# Fitting a nanobody to ADP-ribose pyrophosphatase

How do you cover exposed hydrophobic side chains when charged groups and backbone hydrogen-bonding partners lie right beside them? That was the problem posed by a patch of strands and loops on our target, ADP-ribose pyrophosphatase. Every structure and every verdict on binding here was computed, not measured.

Here is the target: MPIKTPFVATDSIIECFDDNGNFNGIVLIKRGNRPYGTALPGGFVEIGERVEDACVREMKEETGLEVSLRHLLGVYSDPKRDPRFHTVSVVYISRASGFPKAGDDAKECALFHLSQIPWEDLVFDHEKILRDYLNYKENC

And here is the starting nanobody: EVQLVESGGGQVETGGSLRLSCQASGSSASKYNVAWFRQRPGKEREFVATIVSWVDVTTYGSSVKGRFTISRDNAKSTVYLQMNSLKPEDTAVYYCYAYNSRGNSWGQGTQVTVSS

The two are predicted to dock like this:
């Protein structure tokens, strides 16, 4: 009997800073495929790839940013979090300097201030993730 | 491909105001996110402000928040940067930058000089 497991994904809240160390915002993307809406940048872990490396790779691919991982925010594993199929996402808070650029036709990205998160446009369980992130920031 | 032309630069005294315009031409101009960057003498380009195309969101760099306002007039295919309470350190060439999944484009820049 073949072993069947959920897909493993990774997403990140990328904290963008200017050259003086001032916080400018986080990166969100516009999805080009279903489910349509706004999401955190992220993607699937490939066979043979560590999740940390997948996160850094996906952030470069989707946002053009070289990130450093700062904190593991959590593992998001509700079986229904992704309407397409069963996914588990490992979510990091990461840091970058610079301005995001979309890396492919399927997605666009931009910089968002924390007071401007488009809560009603978020897909997957990314509202829960971003609220957990805001709670984390307030308790640090 | 979108083409951008900035205008509205010039000289102004400390505390004054200027409004920059970035006019876009080409197909699908309204589908681009637009940002303003500036390059101060001897420095790298730095982010000033952005307006997002798919949601009604604006974001500002920390050095200009509260003083600058970015806005968009889709009927004119124009993005504005209203710059108030100008300081000598705002002296720079200001560039308009359009970006989305299909590509990106820079304008040629407009000089802003703030005198003491």
């Amino acid at each position: 009997m073949p072993i069947k497991t959920p897909f493993v994904a990774t997403d990140s809240i990328i904290e963008c800073f200017d050259d003086n160390g001032n916080f400018n915002g986080i990166v969100l993307i516009k999805r080009g495929n279903r489910p349509y809406g706004t999401a955190l940048p992220g993607g699937f872990v490939e066979i043979g790839e560590r999740v940390e490396d997948a996160c850094v790779r996906e952030m470069k691919e989707e946002t053009g940013l070289e990130v450093s991982l700062r904190h593991l925010l959590g593992v998001y594993s509700d079986p229904k979090r992704d309407p397409r199929f069963h996914t588990v996402s490992v979510v990091y808070i990461s840091r970058a300097s610079g301005f995001p650029k979309a890396g492919d036709d399927a997605k666009e990205c931009a910089l968002f201030h924390l007071s401007q998160i488009p809560w009603e446009d978020l897909v997957f369980d990314h509202e829960k993730i971003l609220r957990d992130y805001l709670n984390y920031k307030e308790n640090c | 491909e979108v083409q951008l032309v900035e205008s509205g630069g010039g000289q102004v005294e400390t505390g004054g105001s200027l409004r920059l315009s970035c006019q876009a031409s080409g197909s699908s101009a309204s589908k681009y996110n637009v940002a303003w960057f500036r390059q101060r003498p001897g420095k790298e380009r730095e982010f000033v402000a952005t307006i997002v195309s798919w949601v009604d969101v604006t974001t500002y760099g920390s050095s200009v928040k509260g003083r600058f306002t970015i806005s968009r007039d889709n009927a004119k295919s124009t993005v504005y940067l209203q710059m108030n309470s100008l300081k000598p350190e705002d002296t720079a060439v200001y560039y308009c930058y359009a970006y989305n999944s299909r590509g990106n484009s820079w304008g040629q820049g407009t000089q802003v000089t703030v005198s003491s």

Numbering runs sequentially along each chain, without an antibody scheme. Mutations always belong to the binder.

## CDR2 and the target's F112

We began with V52P/V57A in CDR2. V52 rested on the target's A110 and F112, and V57 on its F112 and Q116. This variant, set against the start, was predicted to be a roughly equivalent binder, and was not kept. Proline retained both partners, while alanine lost target Q116, which gained a hydrogen bond from binder T58's backbone. Perhaps the changes balanced.

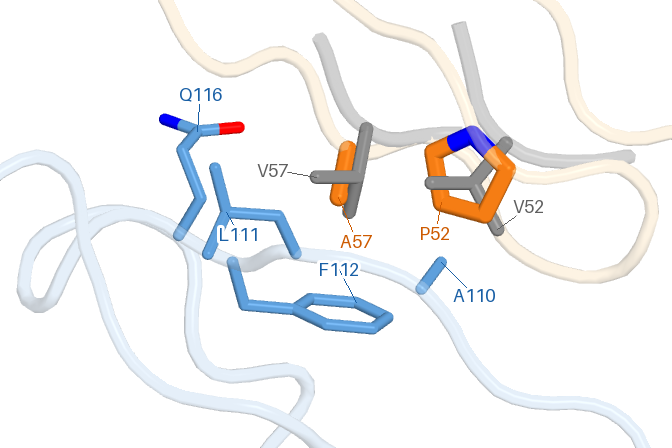
V52P/V57A beside target A110, F112 and Q116, with old side chains gray, new ones orange and target residues blue. In every panel, a dashed line is a polar contact in that particular model; the discussion ignores those that don't recur across predictions.

The second step, A29V/V57A, shortened the same valine and changed a CDR1 alanine that had no steady partner. Predicted affinity was higher, and this became the current lead. V29 made no steady contact either. A57 stayed on target F112, the T58 bond appeared again, and binder V55 reached target P118. The loop may have settled closer, though neither mutation was tested alone.

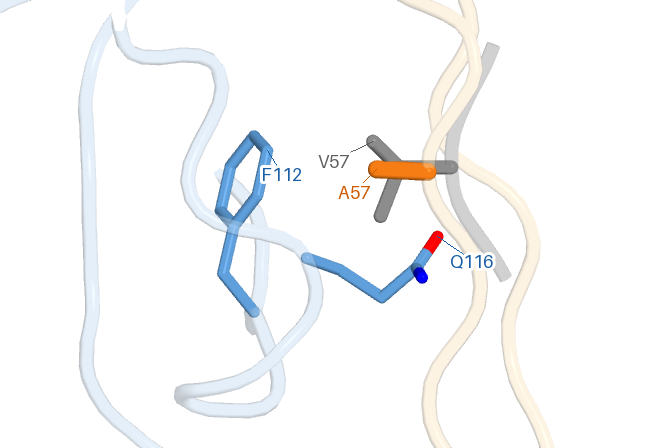
V57A beside target F112 and Q116.

## Around the target's F99, E108 and Q116

Next came T50G/S101E. T50 in CDR2 grazed target F99 and L111, while S101 in CDR3 touched target D105 and hydrogen-bonded to E108. So mutated, the nanobody was expected to bind less strongly than the current lead. Glycine had no lasting contact, and glutamate put negative charge beside target E108. Either could have hurt.

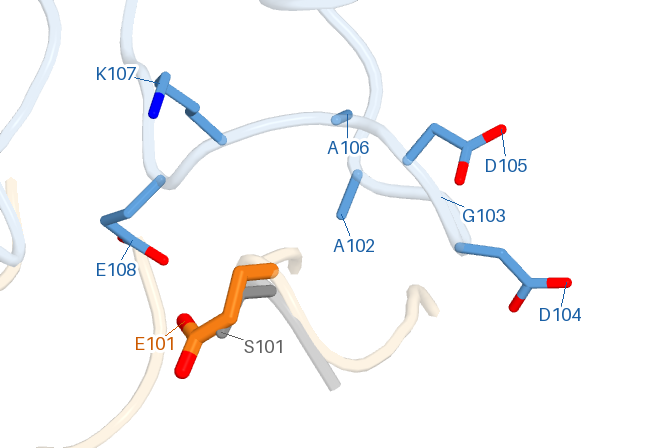
S101E beside target D105, K107 and E108.

A57H enlarged the alanine lying against target F112. The prediction: a far worse binder. Yet histidine touched target F112 and Q116 and hydrogen-bonded to the backbone of H113 and Q116. Those contacts did not explain the loss, though its bulk may have strained the loop.

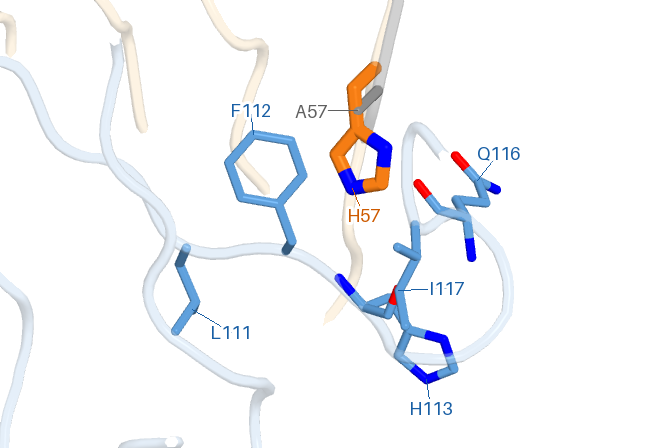
A57H beside target F112, H113 and Q116.

A35E/Y99W changed a CDR1 and a CDR3 residue that both leaned on the target's F99. Modelled binding came out far weaker than for the current lead. Glutamate found no steady partner, tryptophan moved to target P100, K101, A102, C109 and A110, and binder F47 lost target N24 and L111. Disrupted packing around the target's F99 was a plausible cause.

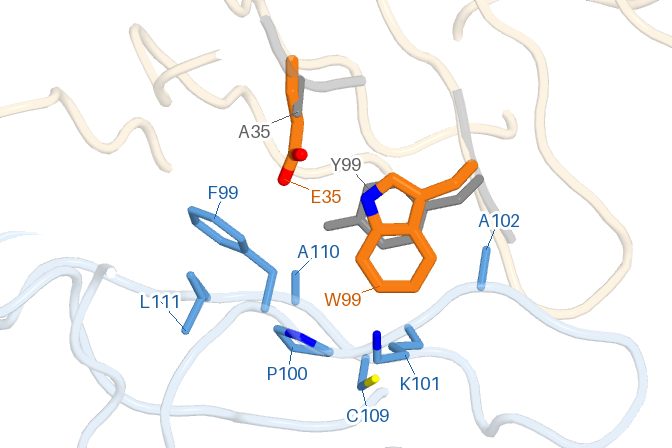
A35E/Y99W beside target F99, P100, K101, A102, C109 and A110.

A57I returned to the alanine on target F112. This variant was predicted to be a far weaker binder than the current lead. Isoleucine additionally reached target Q116 and P118, but binder V55 lost P118, and binder T58 and T59 lost hydrogen bonds to target Q116 and L111. Together with the histidine result, this suggested that position 57 had little room to spare.

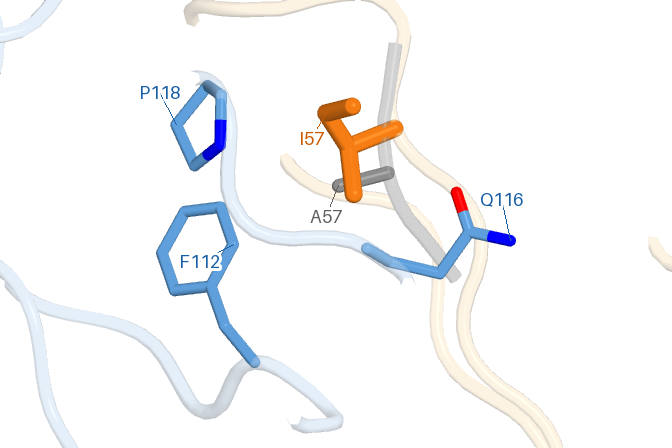
A57I beside target F112, Q116 and P118.

T50D replaced the threonine that brushed target F99 and L111. Computed affinity was far lower than the current lead's. Aspartate lay against target F99, where it probably gave up water without finding a partner for its charge.

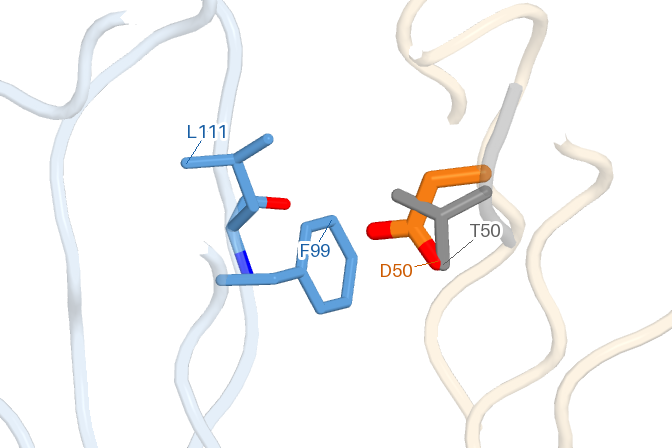
T50D beside target F99 and L111.

## CDR1, CDR2 and the target's strands

S28P/V34T altered two CDR1 residues, neither in steady contact with the target. With these mutations, the nanobody was expected to bind more strongly, and it became the current lead. Neither new residue engaged the target. Elsewhere, binder T50 settled onto target F99 and binder S101 bonded to the backbone of target D105, while binder V55 lost target D121. The benefit may have come indirectly, through loop shape.

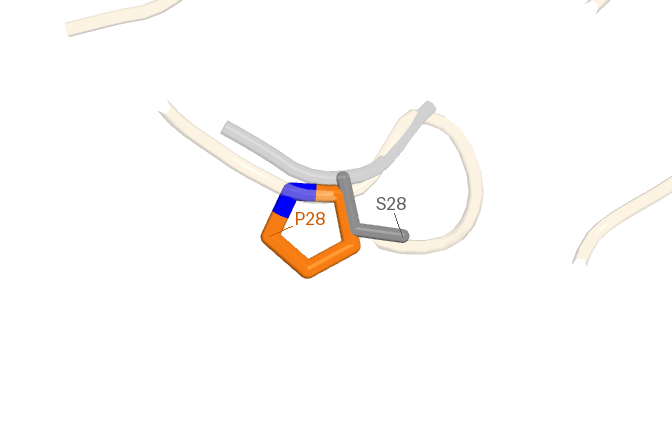
S28P, with no target residue near enough to draw.

V52S/T59H followed in CDR2, where V52 covered target A110 and F112, and T59 met target L111 and H113. The prediction: a far worse binder. The complex could not be modelled reliably, so there were no contacts to interpret. Lost hydrophobic packing at 52 and crowding at 59 were both possible.

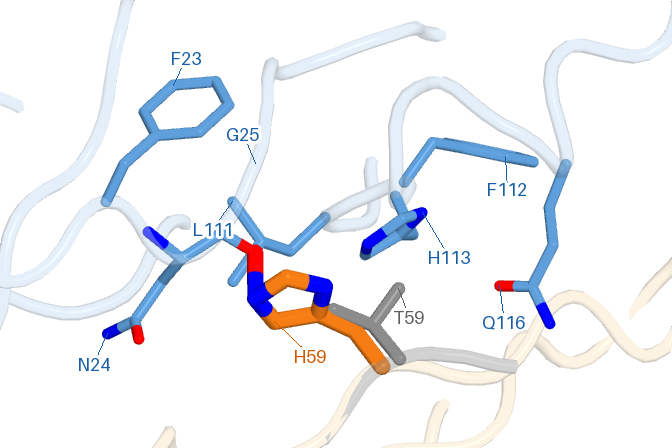
T59H beside target N24, L111 and H113.

W54N replaced the CDR2 tryptophan that spanned target I29, K30, E108, C109, A110 and F112 and hydrogen-bonded to T38. Predicted binding came out far weaker than for the current lead, and no trustworthy arrangement emerged. Asparagine was presumably too small and polar to bridge those strands.

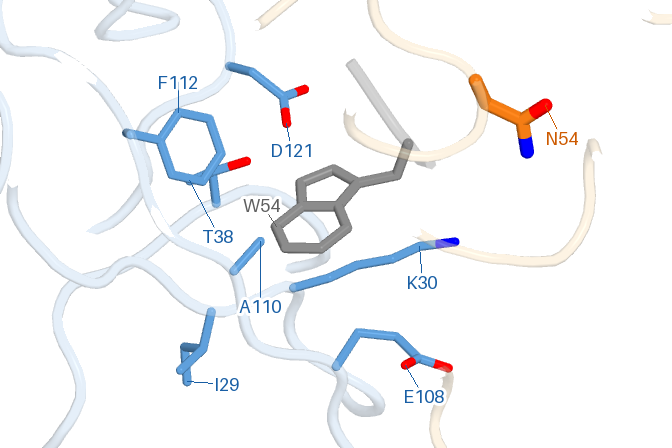
W54N, laid onto the earlier design's pose, beside target I29, K30, T38 and F112.

In V55L/T58F, also in CDR2, the valine had touched target F112 and P118, and the threonine's backbone had bonded to target Q116. Set against the current lead, this was a far weaker predicted binder. Leucine kept the same partners, but phenylalanine only skimmed target H113 and Q116, without that bond. Binder S101 also lost its bond to target D105. The added bulk may have shifted the fit.

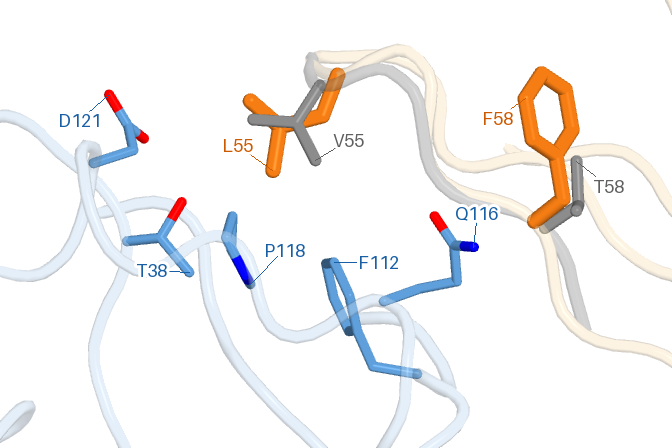
V55L/T58F beside target F112, Q116 and P118.

## The target's E108, C109 and neighbouring surface

N33T changed a CDR1 asparagine that hydrogen-bonded to the backbone of target C109. Predicted affinity was higher, making this the current lead. Threonine only brushed target E108 and A110. Binder S53 replaced S101 as the hydrogen-bonding partner of target E108, and binder V55 regained target D121. The gain seemed to come from rearranged neighbours.

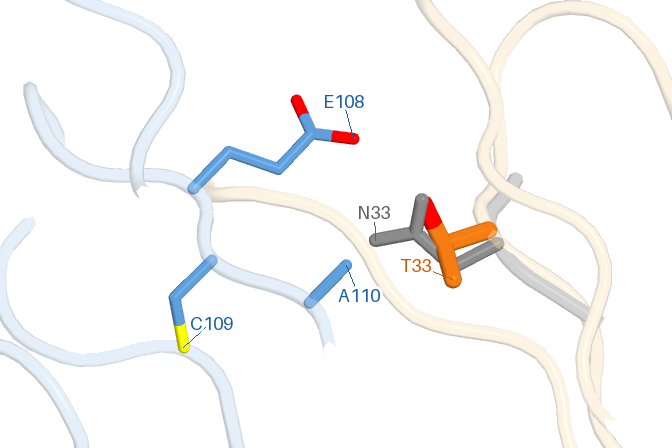
N33T beside target E108, C109 and A110.

Then came S53M/Y99R. S53 in CDR2 held that bond to target E108, while binder Y99 touched target F99 and A102 and bonded to the backbone of C109. So mutated, the nanobody was expected to bind less strongly. Methionine touched target E108 without a hydrogen bond, and arginine turned to the backbone of target K101 and K107. The new contacts apparently did not make up for the old.

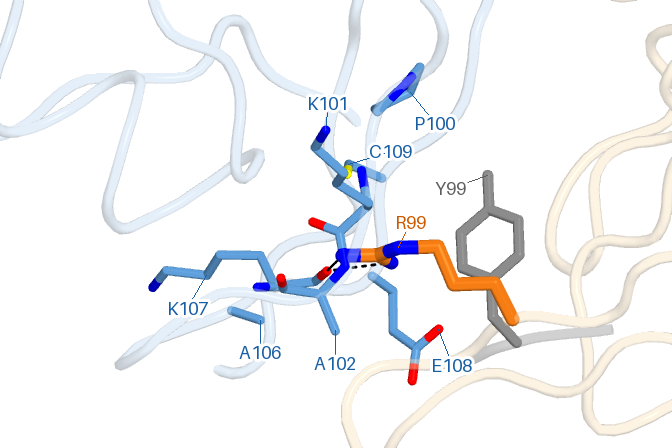
Y99R beside target K101, A102, K107 and C109.

T50R/V55A changed the threonine on target F99 and the valine on target F112, P118 and D121. The prediction: a far worse binder, with no dependable placement on the target. Arginine may have brought too much bulk and charge, or alanine too little packing.

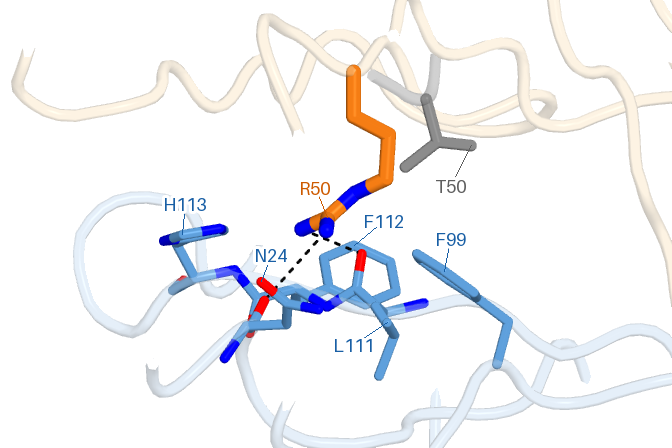
T50R beside target F99 and L111.

S53D/Y99I revisited the serine bonded to target E108 and the tyrosine at target F99, A102 and C109. Modelled binding came out weaker than for the current lead. Aspartate faced the like charge of target E108, and isoleucine touched target K101 and A102 but lost F99 and C109. Repulsion and the missing ring could each have contributed.

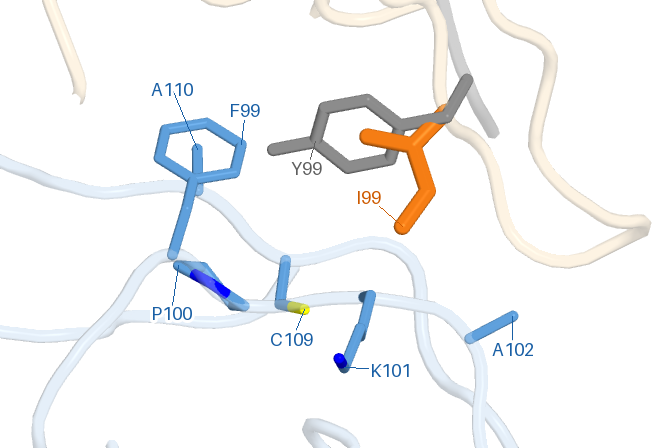
Y99I beside target F99, K101, A102 and C109.

## The whole interface

The best design carried S28P/A29V/N33T/V34T/V57A and was predicted to bind far better than the start.

Its sequence was: EVQLVESGGGQVETGGSLRLSCQASGSPVSKYTTAWFRQRPGKEREFVATIVSWVDATTYGSSVKGRFTISRDNAKSTVYLQMNSLKPEDTAVYYCYAYNSRGNSWGQGTQVTVSS

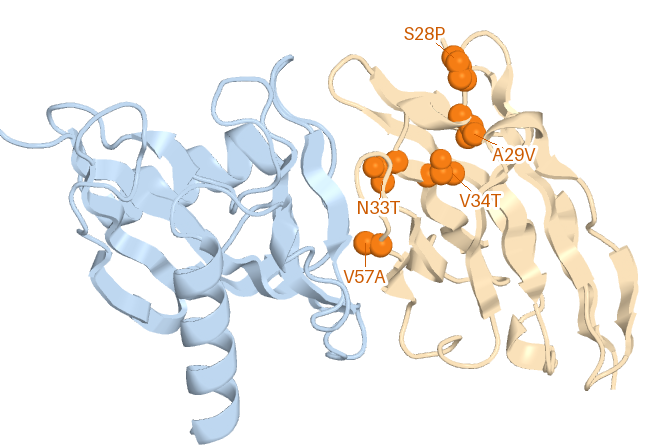
The final complex, with the target pale blue, the binder pale orange and side chains that differ from the start as orange spheres.

So what did this target want? The predictions favored hydrophobic cover for its two phenylalanines. Binder A35, F37, F47, T50 and Y99 surrounded target F99, while binder V52, W54, V55 and A57 gathered on target F112. They favored a broad aromatic ring at 54, a small residue at 57 and a compact, neutral one at 50. Paired mutations suggested, less firmly, keeping tyrosine at 99, threonines at 58 and 59, and a neutral hydrogen-bond donor at 53 for target E108.

The predictions argued against acids beside target E108, charge against target F99, and extra bulk along binder positions 57 to 59. They left the most room for change in CDR1, at positions with little direct contact.